Refining a minibinder against a DUF4440 domain protein

The target is a DUF4440 domain-containing protein from Erysipelotrichales.

Target sequence: MYNTLLQLEKDFFKISKITDIIWLNDTLHDDFKEIGSSGLVFNKQDTMKALSSLKSNKEIAIYNFEFLNLKLDCWMVHYVTKDKNEMTYRTSIWLKEDRLKIIFHQATKLNGQHTLNES

Starting binder: MSEEERVKSYVRKLIEHILEAGKFLYKIAKKYGLDSSFVDKAMEAEIKRALELLEEQLKNLKKGQRN

All structures and binding effects here are model predictions, and experiments might show otherwise.

1. The first mutant carries K31->W in helix 1 and F38->L in helix 2. Compared with the starting binder, it shows a loss of predicted affinity. Originally, K31 forms a salt bridge with target D31, and F38 rests against target L70, K71 and C74. Tryptophan cannot pair charges and leucine offers less surface, but the mutant cannot be placed reliably on the target, so its contacts are unknown. The starting binder remains the working design.

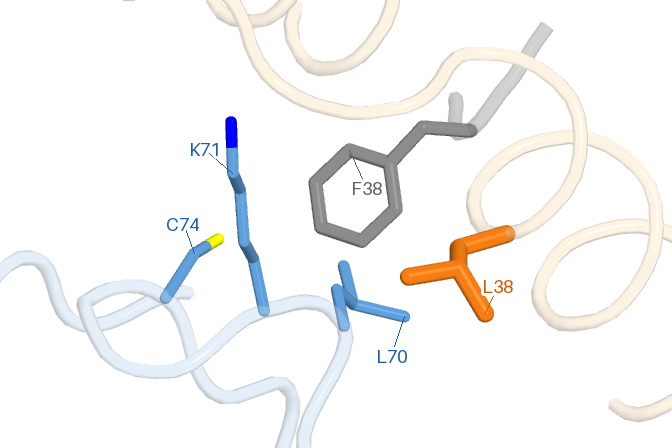
F38->L beside target L70, K71 and C74, with the old side chain in gray, the new in orange and target residues in blue. Each close-up shows one of several predicted models, with close polar atoms joined by dashes; the discussion ignores those that don't recur across predictions.

2. With A42->N and E46->H, both in helix 2, modelled association with the target seems to improve. A42 touches target L70 and M76, whereas N42, in a shifted pose, lies against H78 and T91 and hydrogen-bonds to T91 and Q106. E46 hydrogen-bonds to target Y89 and T91; H46 bonds to T91 and T108 and lays its ring against Y89 and Q106. Both new side chains can donate and accept hydrogen bonds, which plausibly suits these polar strand residues. The pair enters the working design.

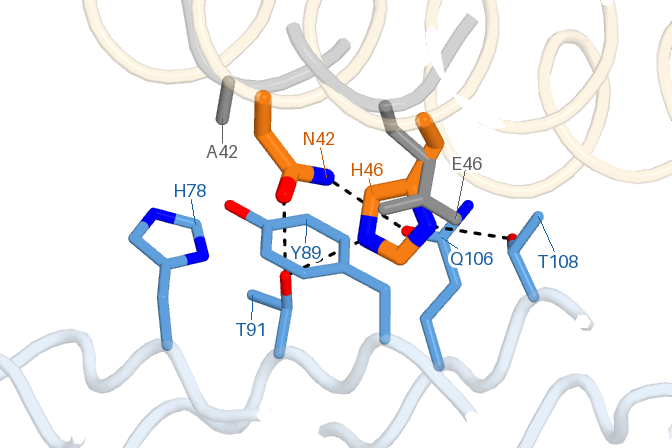
E46->H and A42->N near target H78, Y89, T91, Q106 and T108, with the old binder laid onto the new pose.

3. The helix 1 changes F24->I and Y32->R are predicted to be strongly affinity-reducing. Y32 hydrogen-bonds to target H29 and, through a backbone interaction, to K71, while covering L95 and I103. R32 retains only L95 and bonds instead to the target's L72 backbone. I24 keeps target F104 but trades K33 for I103. The binder adopts a different pose, perhaps because a flexible, charged arginine replaces the ring poorly on nonpolar residues. Neither change is kept.

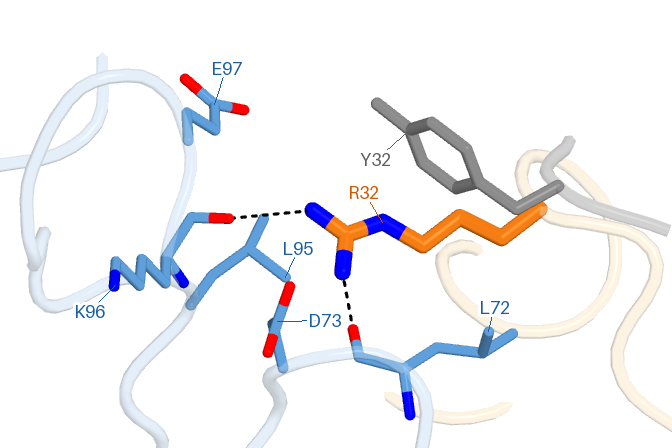
Y32->R near target L72, D73, L95, K96 and E97, with the old binder laid onto the new pose.

4. Combining L34->M in the loop between the helices with N42->D in helix 2 is a predicted setback. M34 keeps leucine's contacts with target K71 and C74 and adds L70. D42 hydrogen-bonds to target H78 and T91 but loses asparagine's bond to Q106. Aspartate cannot normally donate a hydrogen bond and is costly to bury, which may explain the result, although the methionine could contribute. The working design stands.

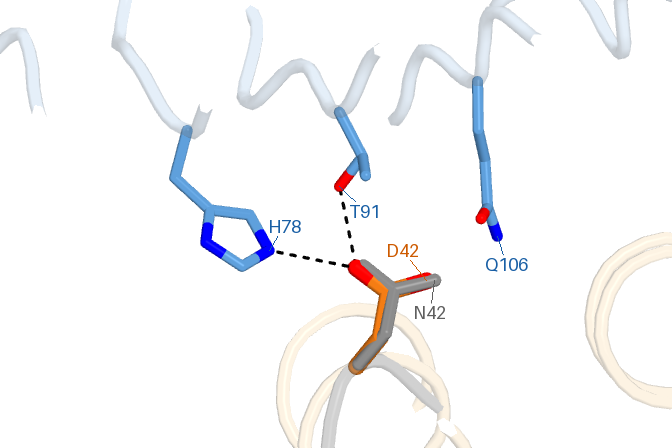
N42->D beside target H78, T91 and Q106.

5. Versus the working design, the mutant with A21->L in helix 1 and A45->M in helix 2 is predicted to be much the weaker binder. A21 sits against target I35, F104 and Q106; L21 gives up Q106 and reaches K33 and V41. M45, like alanine, touches only target Y89. Meanwhile binder L25 loses target I93, suggesting that the added bulk disturbs the seating of helix 1. Both alanines stay.

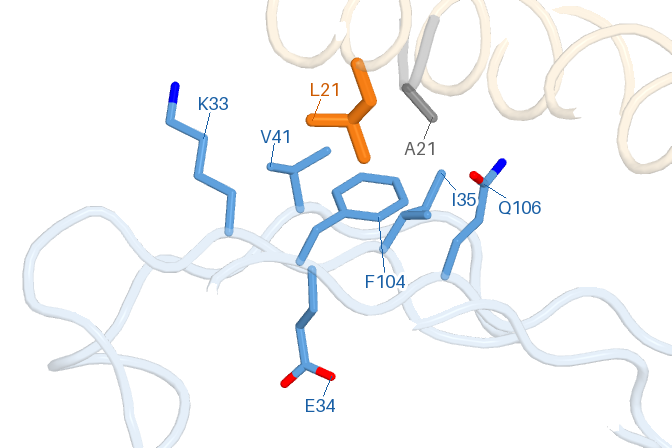
A21->L among target K33, E34, I35, V41, F104 and Q106.

6. For Y10->L in helix 1 with L34->Q in the loop, the model indicates greatly impaired binding. Y10 only grazes target S37 and K109, and L10 makes no lasting contact. Q34 preserves leucine's contacts with target K71 and C74 and hydrogen-bonds to the K71 backbone, but binder Y32 loses its own bond to K71. A polar amide may suit this site less well than a hydrocarbon, though the contacts hardly explain so large a drop. The mutant is set aside.

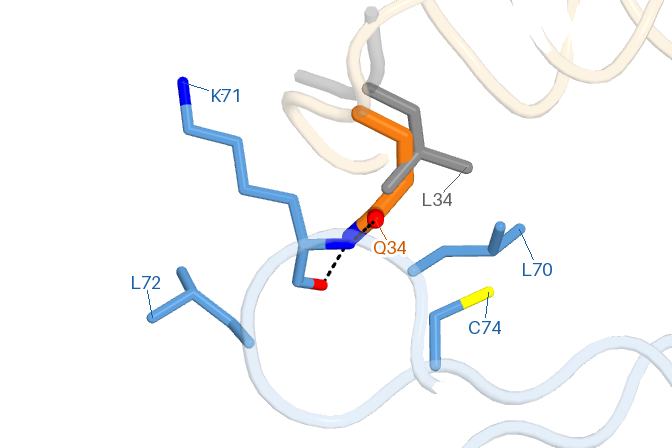
L34->Q beside target L70, K71, L72 and C74.

7. In comparison to the working design, the binder carrying N42->Y and A50->P in helix 2 shows lower predicted affinity. Y42 reaches target F104 and keeps a hydrogen bond to Q106, but abandons H78 and T91. P50 meets target T108, which alanine only brushes, and L110. The pose shifts, and binder A21 and L25 lose contacts. The large ring may crowd the interface, or proline, lacking a backbone NH, may distort the helix. Neither is retained.

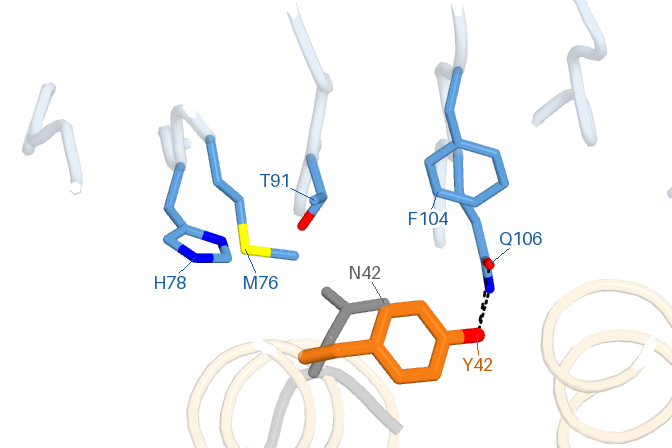
N42->Y among target M76, H78, T91, F104 and Q106.

8. With A45->I alone, in helix 2, predicted association seems to hold. Isoleucine touches target Y89 just as alanine does, and small gains and losses occur elsewhere, with binder N42 exchanging target H78 for M76. The position apparently has room for a branched side chain but offers it no new partner. The working design keeps A45.

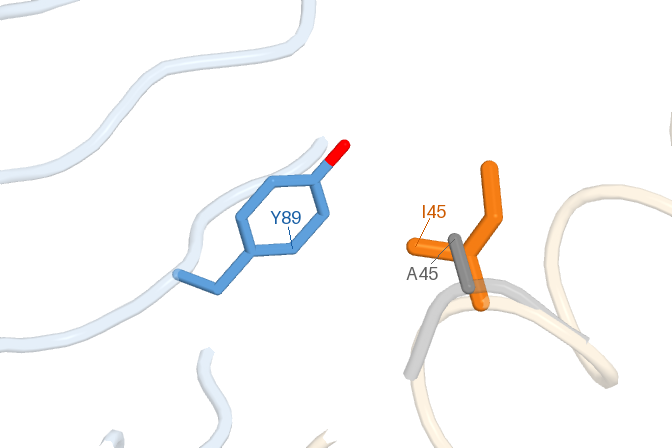
A45->I beside target Y89.

9. Together, Y32->D in helix 1 and R49->V in helix 2 are computed to be strongly affinity-reducing. No dependable bound arrangement emerges, so only the old contacts can be read. Aspartate removes the ring covering target L95 and I103 and could bring negative charge near target D31. Valine has far less reach than the arginine lying along target Y89 and L110. Either could matter, though this is again a large loss in a mutant lacking Y32. Both changes are discarded.

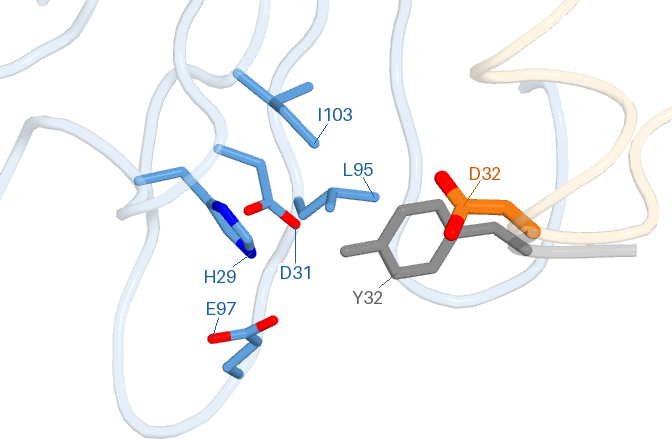
Y32->D near target H29, D31, L95, E97 and I103, with the mutant laid onto the earlier design's pose.

10. The single change E20->K in helix 1 is a predicted improvement. E20 makes only glancing contact with target I35, whereas K20 hydrogen-bonds to the backbone of target G39. Lysine can donate to a backbone carbonyl, as glutamate cannot, and this probably helps seat the helix. Binder L14 and H17 also gain contacts with target S37, although A21 loses F104 and H46 fits less closely against T108. K20 joins the working design.

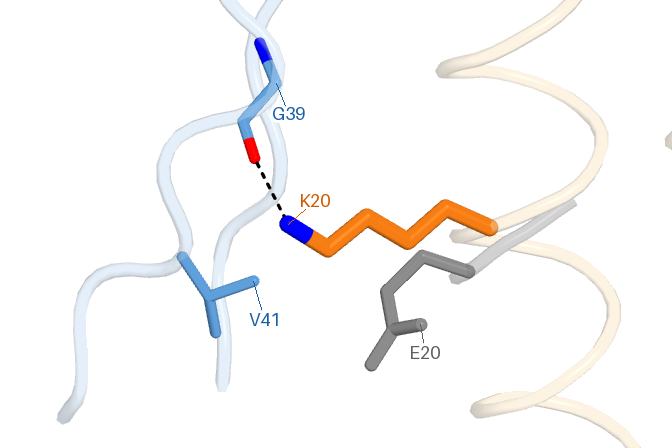
E20->K beside target G39 and V41.

11. Versus the working design, the mutant with N42->H and H46->Q in helix 2 is expected to bind far more weakly. N42 hydrogen-bonds to target H78, T91 and Q106; H42 touches M76 and T91 but bonds only to Q106. Q46 also bonds to target Q106, giving up histidine's bonds to T91 and T108 and its contact with Y89. Exchanging the places of amide and ring preserves the general chemistry, so the network seems to depend on geometry. N42 and H46 remain.

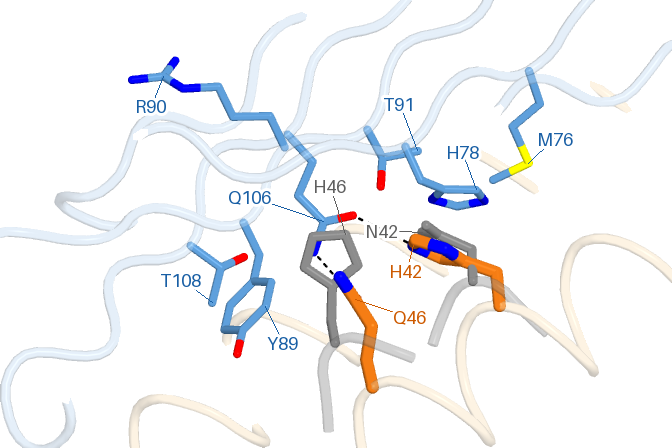
N42->H and H46->Q among target M76, H78, Y89, R90, T91, Q106 and T108.

12. For H17->S and K31->N in helix 1, the model indicates improved binding. H17 lies against the target's S37–G39 loop and hydrogen-bonds along its backbone. The smaller S17 retains the bonds to S37 and G39, and binder A21 regains target F104, perhaps because the helix can settle closer. N31 gives up the salt bridge with target D31 and finds no regular partner, so that bridge appears dispensable. The changes are carried forward together, their separate effects unknown.

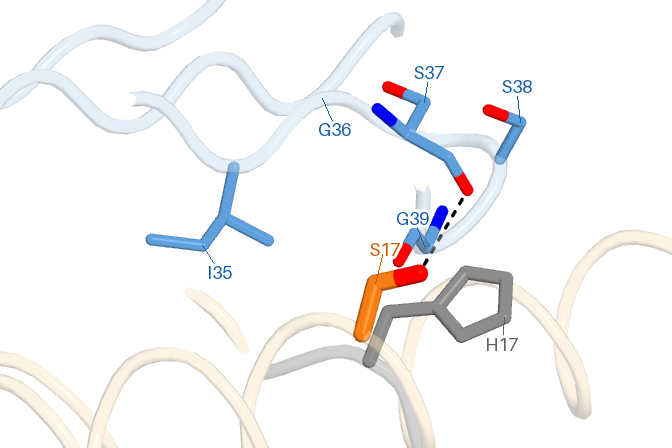
H17->S beside target I35, G36, S37, S38 and G39.

13. Relative to the working design, the binder carrying L53->R in helix 2 shows a loss of predicted affinity. L53 makes a nonpolar contact with target L110. R53 leaves it and lies against target K109, bringing like charges together, while binder S17 loses its bond to target S37. The lost leucine contact and the repulsion are both plausible costs. L53 stays.

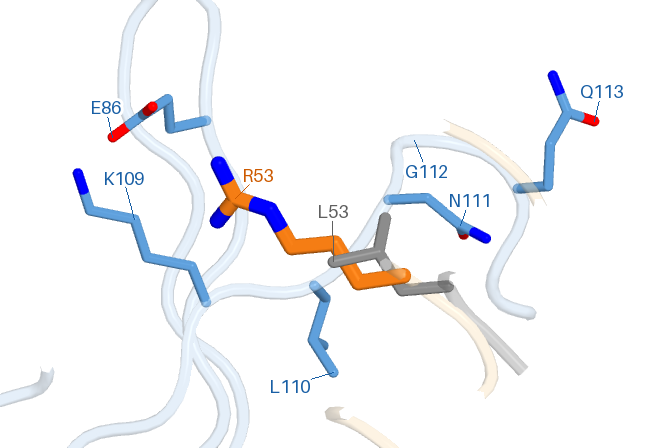
L53->R near target E86, K109, L110, N111, G112 and Q113.

14. With Y10->Q in helix 1 and L53->V in helix 2, modelled association seems to deteriorate. In the working design Y10 now hydrogen-bonds to the backbone of target K109, whereas Q10 has no persistent contact. V53 still touches target L110, though with a shorter side chain, and binder S17 loses its bond to target G39. Reduced reach at either position could be responsible. Neither change is adopted.

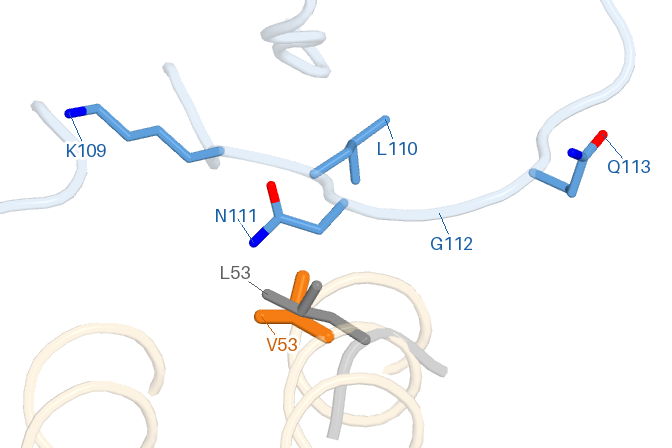
L53->V near target K109, L110, N111, G112 and Q113.

15. The pairing of F24->I in helix 1 with R49->L in helix 2 is predicted to be affinity-enhancing. F24 touches target K33, I35 and V41; I24 fits against V41 and F104, and binder K20 picks up I35, while A21 loses I35 and F104. L49 keeps arginine's contacts with target Y89 and L110, plausibly a better match because it covers them without a charge. Both enter the working design. F24->I also occurs in mutant 3, which points to Y32->R as the likelier cause of that loss, although the background differs.

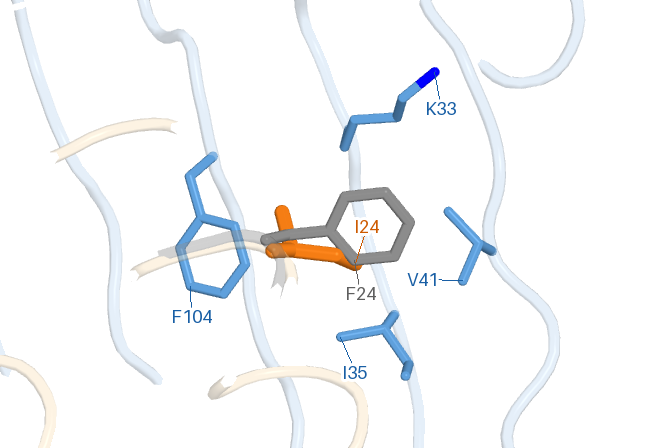
F24->I among target K33, I35, V41 and F104.

16. Introducing F38->K and A50->L in helix 2 is a large predicted setback. F38 covers target L70 and M76. K38 keeps L70 but leaves M76, reaching L68 and the N69 backbone instead. Position 50 stays marginal, skimming target L110 as alanine and T108 as leucine. In helix 1, binder Y10 and L14 lose their target contacts. Replacing a ring with a charge on a nonpolar patch may unsettle the whole interface, but the leucine cannot be excluded. The working design is unchanged.

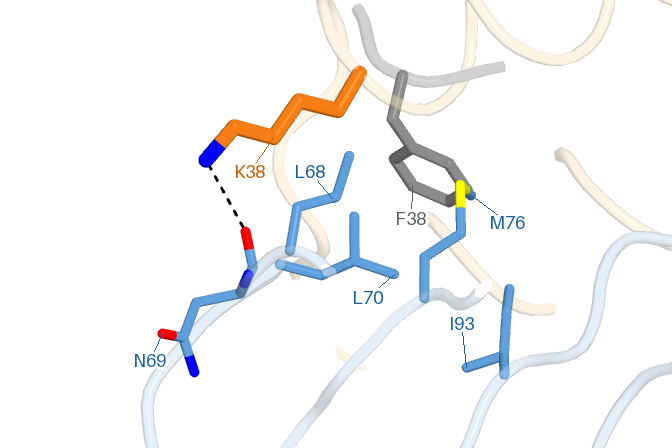
F38->K near target L68, N69, L70, M76 and I93.

17. Versus the working design, the mutant with L53->R and Q57->L in helix 2 is predicted to be the weaker binder. This time R53 forms a salt bridge with target E86 and hydrogen-bonds to the L110 backbone, yet it again lies against K109 and gives up leucine's nonpolar contact with L110. L57 loses glutamine's faint contact with target Q113. Taken with mutant 13, this suggests that new polar bonds do not make up for losing L53. Neither change is kept.

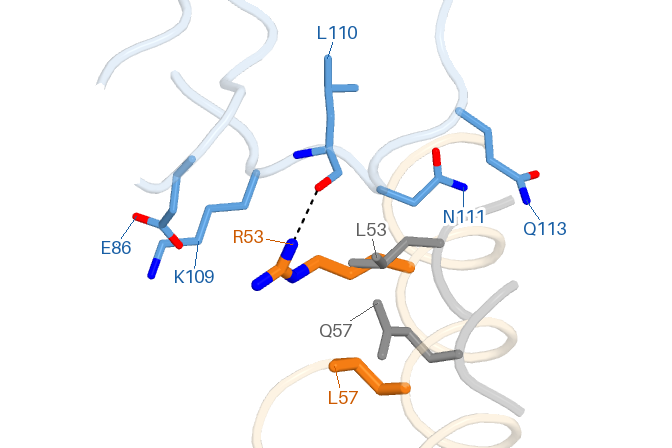
L53->R and Q57->L near target E86, K109, L110, N111 and Q113.

18. For K13->E in helix 1 and L34->I in the loop, the model indicates essentially unaltered binding. Position 13 scarcely meets target S37 with either charge. I34 keeps leucine's contacts with target L70 and K71 but not C74, and binder K20 loses target V41. A peripheral charge reversal and a conservative nonpolar exchange appear tolerable together. The working design keeps K13 and L34.

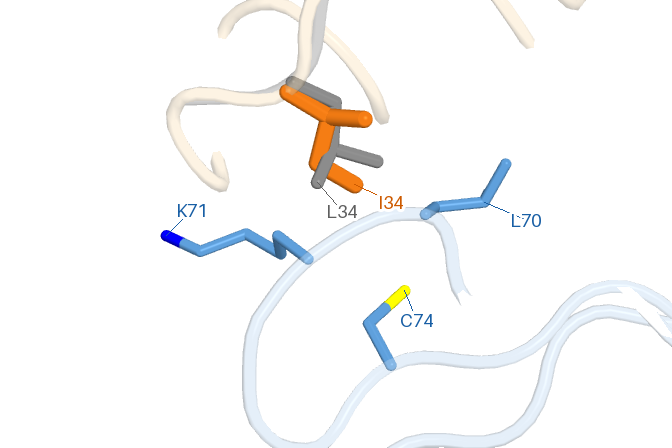
L34->I beside target L70, K71 and C74.

The best design overall is mutant 15, which carries H17->S, E20->K, F24->I, K31->N, A42->N, E46->H and R49->L. It is predicted to bind far better than the starting binder, and its interface is modelled with confidence.

Final binder: MSEEERVKSYVRKLIESILKAGKILYKIAKNYGLDSSFVDKNMEAHIKLALELLEEQLKNLKKGQRN

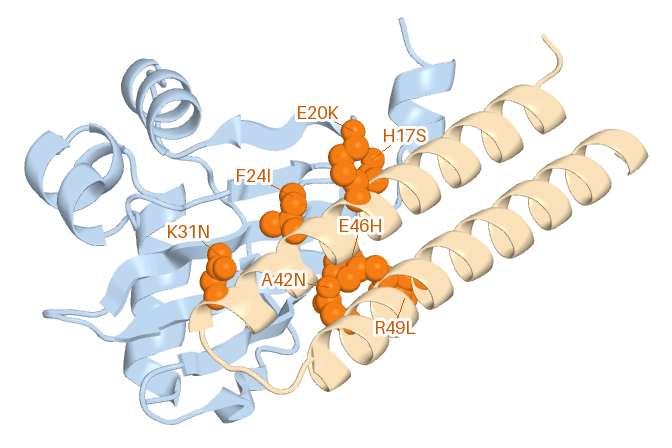
The whole final complex, with the target in pale blue, the binder in pale orange and side chains that differ from the start as orange spheres.

For this target, the predictions favor a polar center flanked by nonpolar contacts. Binder N42 and H46 supply hydrogen bonds to target T91, Q106 and T108. On one side, binder I24, L25 and I28 cover target V41, I93, I103 and F104, Y32 adds a ring against L95 and I103, and L34 and F38 meet the patch around L70. On the other, leucines at 49 and 53 cover target Y89 and L110. Along helix 1, the predictions favor side chains that hydrogen-bond to the target backbone: tyrosine at 10, serine at 17 and lysine at 20.

They disfavor charges at binder positions 32, 38 and 53, aspartate or a ring at 42, glutamine at 34, added bulk at 21 and the loss of Y10. Apart from arginine at 53, these cautions rest on paired changes and are less certain. Isoleucine at 45 brings no predicted benefit, and the salt bridge to target D31 appears unnecessary.